Substitutions in a nanobody designed against a RidA family protein

The starting design is a 126-residue nanobody (VHH), modelled with all three CDR loops against one patch of its target, a RidA family protein.

Target sequence: MIERIKGSAPTRSRAVVHNGLVYTVAVSSDKKPDVYLQTRLALEAITRTLSEAGSDKSHILTATMYLADMSKKDDMNRAWDEWVDRNNAPQRACIGATLEGADLIEIVITAAQK

Starting nanobody sequence: QVQLQESGGGLVQAGGSLRLSCAASGGTDSLRTMAWFRQAPGKAREFAAGIRVYSGSTDYEDSVKGRFTISRDNAKNTMYLQMNSLKPEDTAVYYCAAARRLIRRGVYSEELFDYWGKGTQVTVSS

Backbone model:
């Protein structure tokens, strides 16, 4: 059975849960041109969504970080390193990409349910 | 804030049926999972049946499969448990529970639930 947590748009789920796996994505709610801030806020949104889905940051399997400007990777890493469960670190990739509007980071997550 | 009220318990002969209701009120938009737990005399409270609020998907403890049916009326914010072919072993206090999270199949435990009703007694005589 597929479970869905709705987001702001009727055509996209905030999270999907199937076979004990959680799929979700986040950008920052605040669009200030500050990679550290946008990463921190996107990670906080992921934390809330994982909790609603019956998961948490200790159960993340993979994280793909889409970063608008790779020269700012150290700022993204600072927010990540402050937030991540170091005893259960996910597999992570960081990839440069053109993002929508004023988004500086977009984070795609697959996690296991607890 | 969320409040749960059970009703429909009582005394029934073995082989009979009862329907339990759980009315939910308060900030119910946050609820993701609801369930019935039961506690037989001298035993721990155990999961009986669960339902996902939005998808309607259901889960059952093995001893009640095929006899119990959980359902929900979204318009009334009310969950039901239809109990058929009742056995003396089904004698318990039945509790309505609700959680603000999805719960993985097979891991329904009481610590995952945020809100509880006061319970309703079901007694099945032989």
């Amino acid at each position: 059975m597929i479970e869905r947590i709705k987001g702001s748009a009727p055509t996209r789920s905030r999270a999907v849960v199937h076979n004990g796996l959680v799929y979700t994505v986040a950008v920052s709610s605040d669009k200030k041109p500050d990679v550290y801030l946008q990463t921190r806020l996107a990670l906080e949104a992921i934390t809330r969504t994982l909790s609603e889905a019956g998961s948490d940051k200790s159960h993340i399997l993979t994280a793909t970080m889409y970063l608008a400007d790779m020269s700012k990777k150290d700022d993204m890493n600072r927010a990540w390193d402050e937030w991540v469960d170091r005893n259960n670190a996910p597999q992570r990739a960081c990839i440069g990409a053109t993002l929508e509007g004023a988004d500086l980071i977009e984070i795609v997550i697959t996690a296991a349910q607890k | 804030q969320v409040q749960l009220q059970e009703s429909g318990g009582g005394l029934v002969q073995a082989g009979g049926s009862l329907r339990l209701s759980c009315a939910a009120s308060g900030g119910t938009d946050s609820l993701r999972t609801m369930a019935w737990f039961r506690q037989a005399p001298g035993k721990a409270r155990e999961f009986a049946a669960g339902i996902r609020v939005y998808s309607g998907s259901t889960d059952y403890e093995d001893s009640v499969k095929g006899r119990f049916t959980i359902s929900r009326d979204n318009a009334k914010n009310t969950m039901y448990l239809q109990m058929n072919s009742l056995k003396p072993e089904d004698t318990a206090v039945y509790y309505c529970a609700a959680a603000r999270r999805l719960i993985r199949r097979g891991v329904y435990s009481e610590e995952l639930f945020d809100y509880w009703g006061k319970g309703t007694q079901v007694t099945v005589s032989s």

Numbering runs sequentially along each chain and follows no antibody scheme. The patch joins the target's N-terminal residues, a strand carrying Val17, the helix bearing Glu52 and Ala53, and the C-terminal Gln113 and Lys114. The binder's CDR1 reaches Glu52, CDR2 gathers around Glu3, and CDR3 stretches from the helix to the C-terminus.

All structures and outcomes here are computed predictions, and none has been confirmed by experiment. Each round makes substitutions in the reference, the best binder so far, which is replaced only when a variant is predicted to improve on it.

Round 1. Arg100Lys alters a CDR3 residue that only grazes the target's Glu52. With it in place, predicted binding is about the same as for the reference. Lysine keeps both the positive charge and the marginal contact, which probably explains the tolerance, and the binder's Arg32 now meets target Ile5. The starting design remains the reference.

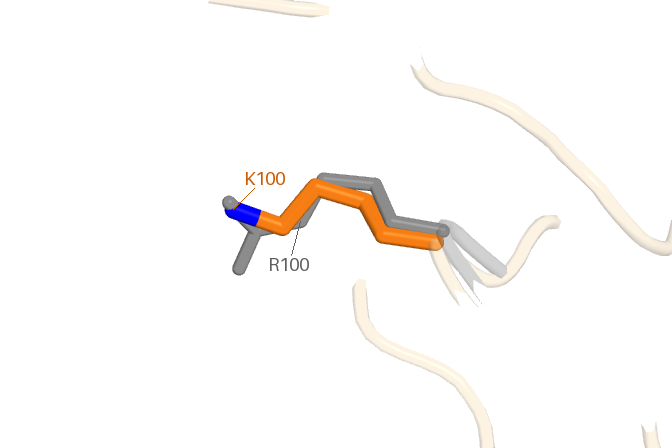
Arg100Lys, with no target residue near enough to draw; close-ups show old side chains in gray, new ones in orange and target residues in blue. The close-ups each come from a single predicted structure, whose polar contacts are dashed; the discussion ignores those that don't recur across predictions.

Round 2. Arg104Gln replaces a CDR3 arginine that rests against the target's Gln113 and hydrogen-bonds to the backbone of Lys114. The predicted consequence is greatly weakened binding. The variant cannot be placed reliably on the target. Glutamine is shorter and uncharged, so arginine's reach or charge may be needed at the target's C-terminus.

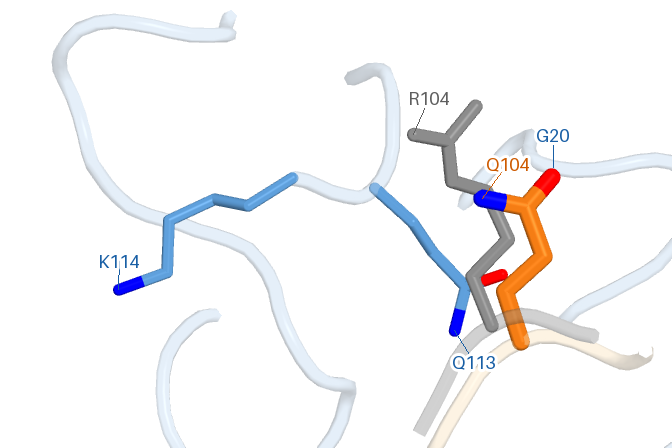
Arg104Gln with target Gly20, Gln113 and Lys114.

Round 3. Ser55Lys removes a CDR2 hydroxyl that hydrogen-bonds to the target's Glu3. Under this substitution, the interface is expected to become far weaker, and no dependable complex emerges. Although lysine complements glutamate in charge, the site may call for a short hydrogen-bond donor close to the backbone.

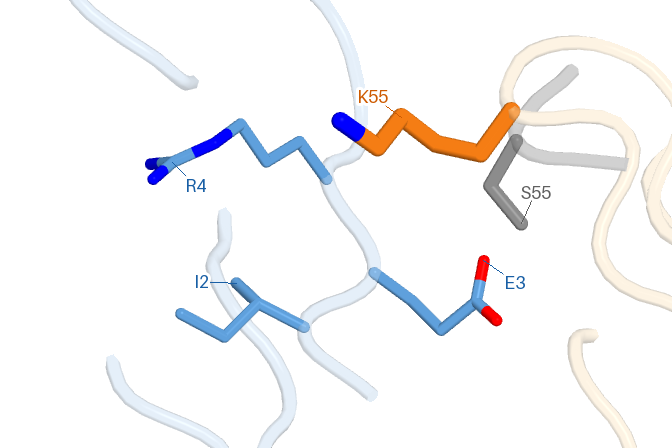
Ser55Lys with target Ile2, Glu3 and Arg4.

Round 4. Ser55Ala/Ile103Val changes the same partner of Glu3 and a CDR3 residue with no persistent target contact. With the pair introduced, computed affinity falls sharply, and the binding mode is uncertain. Alanine adds no bulk but cannot make serine's hydrogen bond, a plausible cause, although Val103 might also disturb its loop.

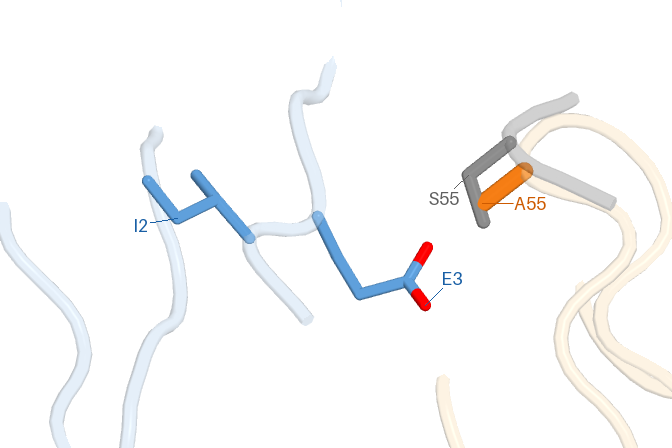
Ser55Ala with target Ile2 and Glu3.

Round 5. Arg32Ile/Leu102Arg alters CDR1 and CDR3. Arg32 forms a salt bridge with the target's Glu52 while lying near the like-charged Arg14. Leu102 nestles among target Glu3, Ile5, Val17 and Ala53, and its backbone hydrogen-bonds to that of Glu52. If both are introduced, binding is predicted to weaken greatly. No trustworthy arrangement is found. Losing a polar partner for Glu52 and pushing a charge into a largely hydrophobic pocket could each be responsible.

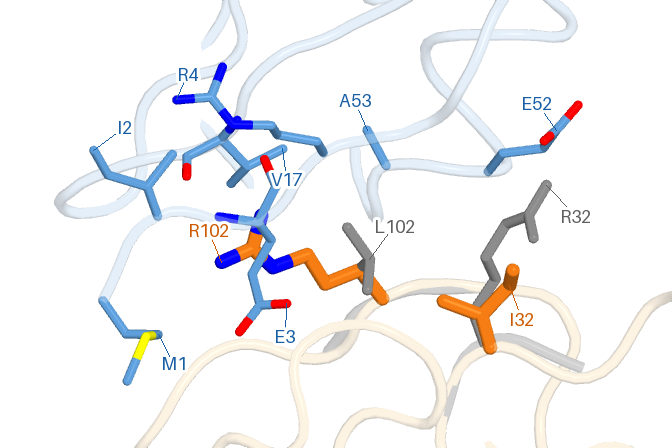
Arg32Ile/Leu102Arg, overlaid on the earlier design's pose, with target residues including Glu3, Val17, Glu52 and Ala53.

Round 6. Ser55Tyr/Ile103Leu again changes the serine bonded to Glu3 and the isoleucine that lacks a steady contact. With these in place, predicted binding is far weaker than for the reference, and the nanobody's position is unresolved. Tyrosine carries its hydroxyl beyond a large ring, probably too far out to stand in for serine. The share due to Leu103 is unknown.

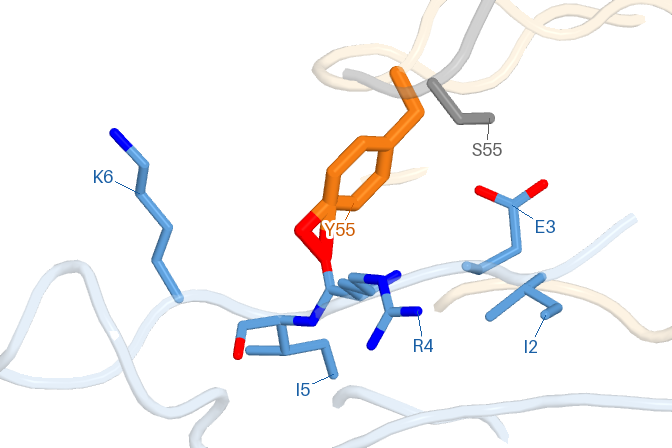
Ser55Tyr with target Ile2, Glu3, Arg4, Ile5 and Lys6.

Round 7. Ser55His/Arg101Asn replaces that serine and a CDR3 arginine lying against the target's Glu52. The computed consequence is much weaker binding, without a credible docked structure. Histidine may be too bulky beside Glu3, and asparagine may be too short to cover Glu52, but the effects cannot be separated.

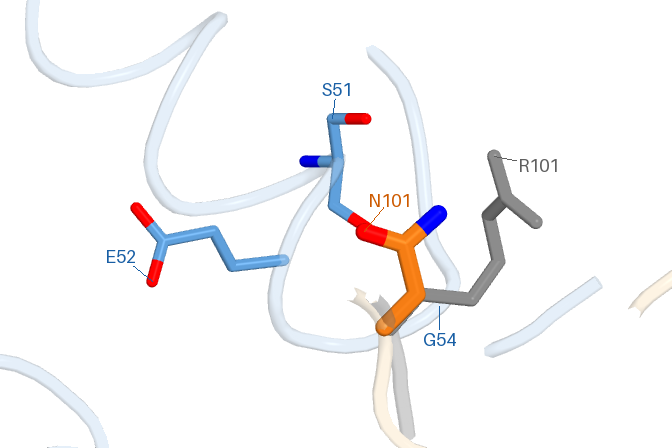
Arg101Asn with target Ser51, Glu52 and Gly54.

Round 8. Ser55Arg/Arg105Lys changes the serine at Glu3 and a CDR3 arginine that brushes the target's Met1. Under these substitutions, the modelled interface becomes far weaker and has no settled geometry. The result echoes Ser55Lys, suggesting that positive charge does not replace the small hydroxyl, although Lys105 may contribute.

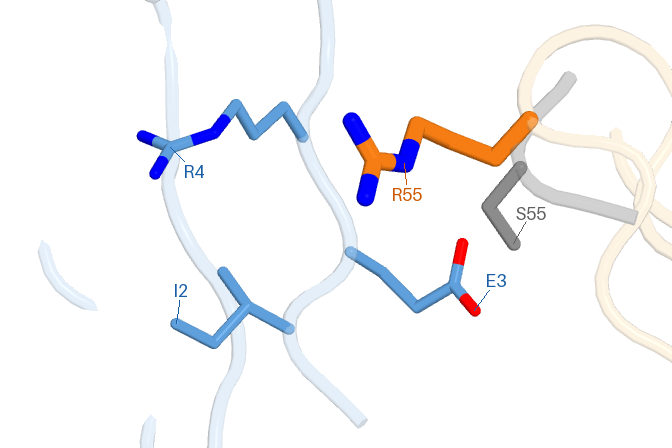
Ser55Arg with target Ile2, Glu3 and Arg4.

Round 9. Arg32His/Arg104His replaces the arginine between the target's Glu52 and Arg14 and the arginine that holds Gln113 and Lys114. With both introduced, predicted affinity drops steeply, and the complex is not reliably modelled. Each site loses reach and most of its charge, and this round alone cannot tell which matters.

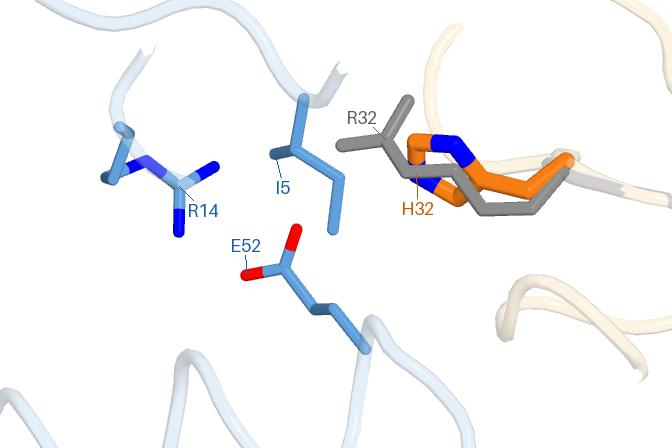
Arg32His, overlaid on the earlier design's pose, with target Ile5, Arg14 and Glu52.

Round 10. Arg32His alone changes the salt-bridge partner of Glu52 that sits close to Arg14. If it is introduced, binding is predicted to improve. His32 hydrogen-bonds to Glu52 and lies against both it and Ile5. The mostly neutral ring probably keeps a polar link while easing repulsion from Arg14. This also points to Arg104His as the likely liability in round 9. The Arg32His variant becomes the reference.

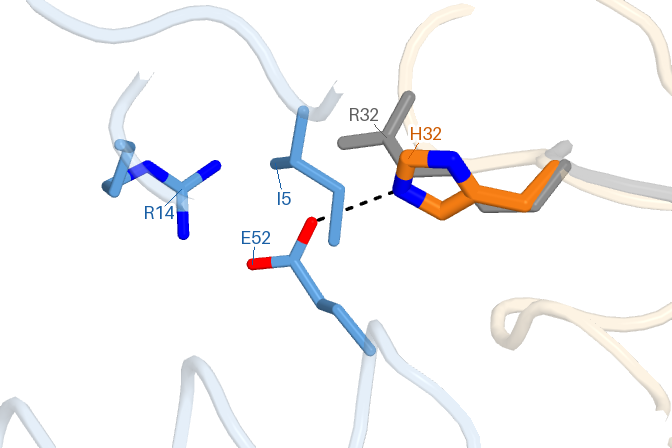
Arg32His with target Ile5, Arg14 and Glu52.

Round 11. Arg104Asp/Arg105Gly removes the arginine at the target's Gln113 and Lys114 and its neighbour, which skims Met1. With these in place, expected binding is far weaker than for the reference, and no reliable placement results. Aspartate shortens position 104 and reverses its charge, consistent with a need for arginine there, while glycine may also loosen CDR3.

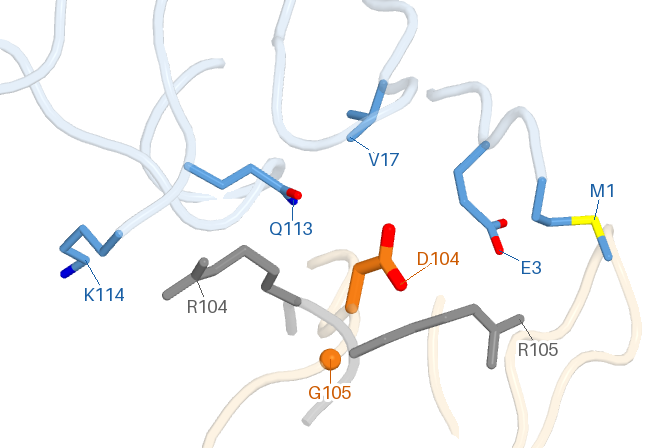
Arg104Asp/Arg105Gly with target Met1, Glu3, Val17, Gln113 and Lys114.

Round 12. Arg100Tyr/Leu102Met changes the arginine at the fringe of Glu52 and the leucine in the pocket of Glu3, Ile5, Val17 and Ala53. The predicted consequence is severely weakened binding, with the docking left in doubt. Unbranched methionine may fit the pocket poorly, or tyrosine may be a poor substitute for a cation near Glu52.

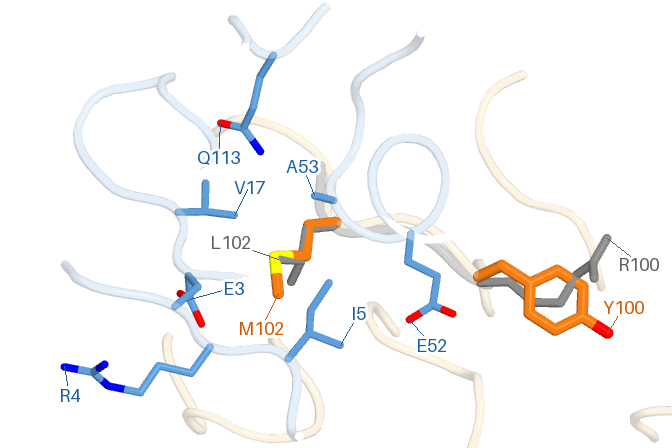
Arg100Tyr/Leu102Met with target residues including Ile5, Val17, Glu52 and Ala53.

Round 13. Leu102Ile exchanges the pocket leucine for its isomer. Under this substitution, the predicted interface is neither stronger nor weaker. Isoleucine retains Glu3, Ile5, Ala53 and the backbone bond to Glu52, though it loses Val17. Similar size and hydrophobicity probably suffice. The reference keeps leucine.

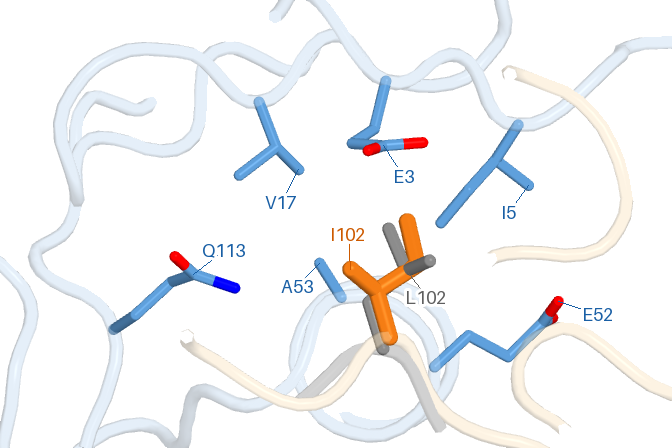
Leu102Ile with target Glu3, Ile5, Val17, Glu52, Ala53 and Gln113.

Round 14. Leu102Gly/Arg104Asn alters both the pocket residue and the arginine at the target's C-terminus. With the pair introduced, computed affinity falls a long way, and no convincing complex forms. Glycine would leave the pocket empty and asparagine would probably fall short of Lys114, so either could account for the loss.

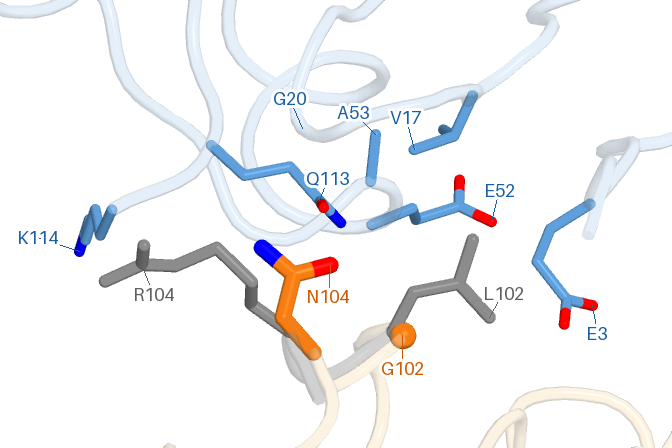
Leu102Gly/Arg104Asn, overlaid on the earlier design's pose, with target residues including Val17, Ala53, Gln113 and Lys114.

Round 15. Leu102Tyr puts an aromatic ring in place of the leucine among the target's Glu3, Ile5, Val17 and Ala53. If it is introduced, binding is expected to weaken greatly. The nanobody has no well-defined position. The pocket appears too confined for tyrosine, whose bulk could also disrupt the backbone bond to Glu52.

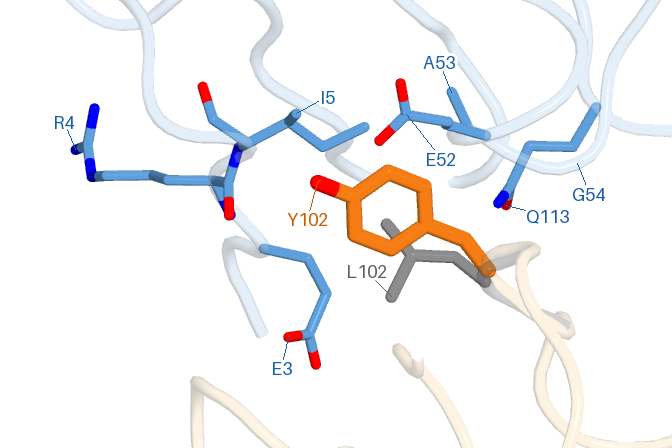
Leu102Tyr, overlaid on the earlier design's pose, with target residues including Glu3, Ile5, Glu52 and Ala53.

Round 16. Arg101Met/Leu112Arg changes two CDR3 residues. In the reference, Arg101 lies against the target's Glu52 but near the like-charged Lys114, and Leu112 makes no lasting contact. With both in place, predicted binding is stronger than for the reference. Met101 covers Glu52 and Gly54, while Arg112 just reaches Lys114. Methionine may preserve a long packing surface without the repulsion, but neither substitution is tested alone. Both enter the reference.

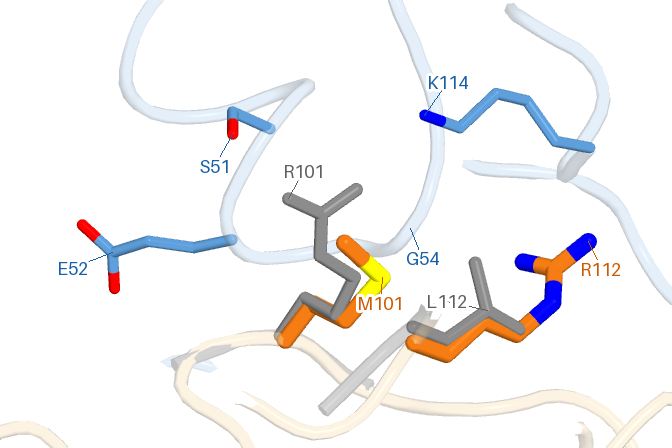
Arg101Met/Leu112Arg with target Ser51, Glu52, Gly54 and Lys114.

Round 17. Arg100His revisits the arginine in glancing contact with Glu52. The modelled consequence is weakened binding. His100 makes the same slight contact, but the binder's His32 no longer rests against Glu52. Since lysine was tolerated earlier, a long, positive side chain may help here indirectly. Arg100 is retained.

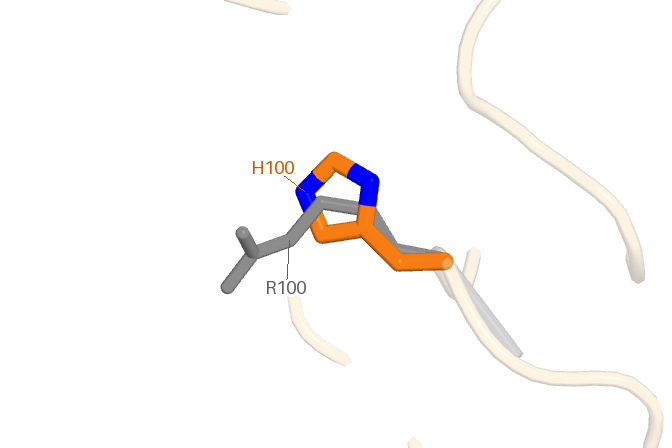
Arg100His, with no target residue near enough to draw.

Round 18. Arg52Tyr/Leu102Ile replaces a CDR2 arginine that lies along the target's Glu3 and forms a salt bridge with it, and the leucine now touching Glu3, Ile5 and Ala53. Under these substitutions, the interface is predicted to become far stronger. Tyr52 stays against Glu3 without the salt bridge. Ile102 keeps leucine's contacts, reaches Val17 and adds a hydrogen bond from its backbone to Gln113. The binder's Arg112 now bonds to the backbone of target Lys114, while His32 loses Ile5 and Ser57 loses its hydrogen bond to Glu3. Leu102Ile made little difference in an earlier background, so the gain may come from tyrosine or from the combination seating CDR3 better. Both are carried forward.

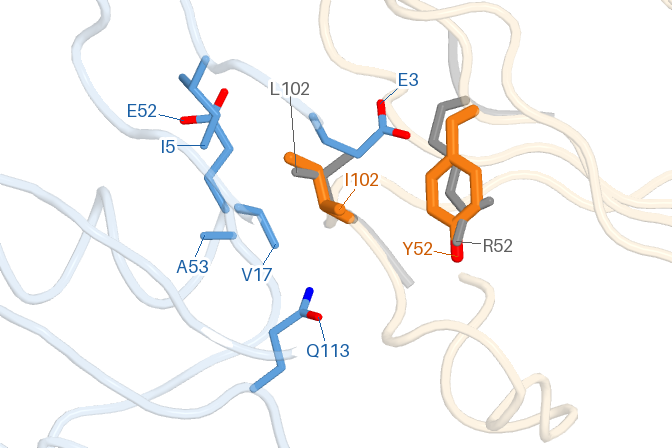
Arg52Tyr/Leu102Ile with target Glu3, Ile5, Val17, Glu52, Ala53 and Gln113.

Round 19. Tyr52Trp/Arg112Tyr changes the ring against the target's Glu3 and the arginine bonded to the backbone of Lys114. With both introduced, predicted affinity falls markedly. Trp52 spreads over Met1, Ile2 and Glu3, the backbones of binder Tyr54 and Ser55 bond to Glu3, and His32 regains Ile5. Tyr112, however, has no stable contact. The added contacts do not explain the decline, which may reflect the lost link to Lys114 or a shift imposed by the larger ring. The reference is unchanged.

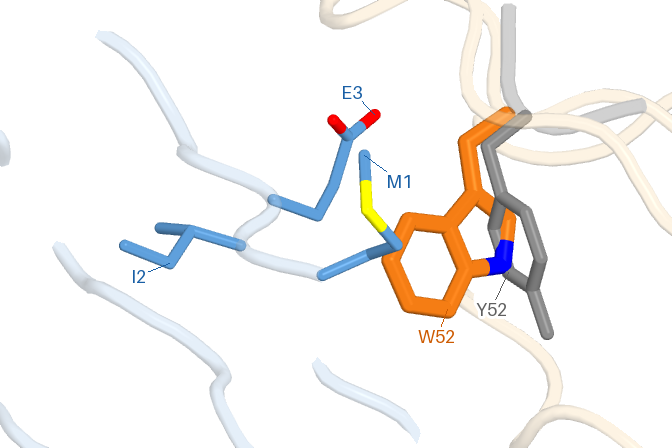
Tyr52Trp with target Met1, Ile2 and Glu3.

The best design overall is that of round 18, carrying Arg32His/Arg52Tyr/Arg101Met/Leu102Ile/Leu112Arg. Its interface is modelled with confidence, and it is predicted to bind far better than the starting design.

Final nanobody sequence: QVQLQESGGGLVQAGGSLRLSCAASGGTDSLHTMAWFRQAPGKAREFAAGIYVYSGSTDYEDSVKGRFTISRDNAKNTMYLQMNSLKPEDTAVYYCAAARMIIRRGVYSEERFDYWGKGTQVTVSS

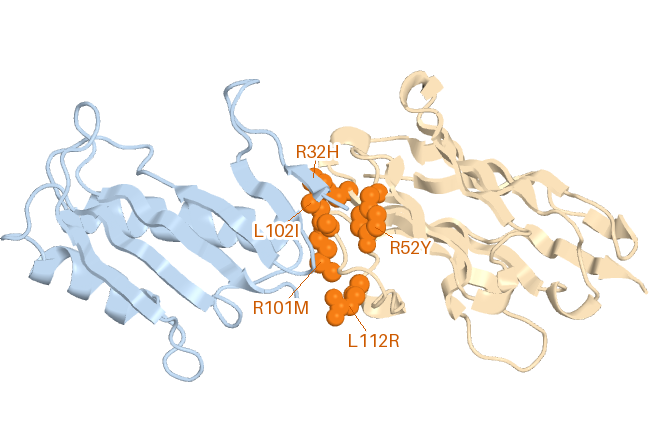
The final complex, with the target in pale blue, the binder in pale orange and side chains that differ from the start as orange spheres.

Against this target, the predictions favor a branched aliphatic residue, isoleucine or leucine, at binder position 102. It fills the pocket formed by target Glu3, Ile5, Val17 and Ala53 while its backbone pairs with Glu52. Tyrosine there is disfavored, as are variants containing arginine, methionine or glycine, though those carried second substitutions.

At the target's Glu3, the predictions favor the small hydroxyl of Ser55 and, alongside Ile102, a tyrosine at 52. At the target's C-terminus they favor Arg104, which lies against Gln113 and Lys114 in the final model, supported by Arg112. Every variant lacking Ser55 or Arg104 fares far worse, so both are best kept.

Around the target's Glu52, the preferred binder residues are histidine at 32, methionine at 101 (tested only with Arg112) and arginine or lysine at 100. Positive charge should not be added merely because a glutamate is nearby, since the target's Arg14 and Lys114 border this patch and the best design gives up the starting salt bridges. Compact hydrophobic fit and well-placed hydrogen bonds appear to count for more than extra charge or bulk.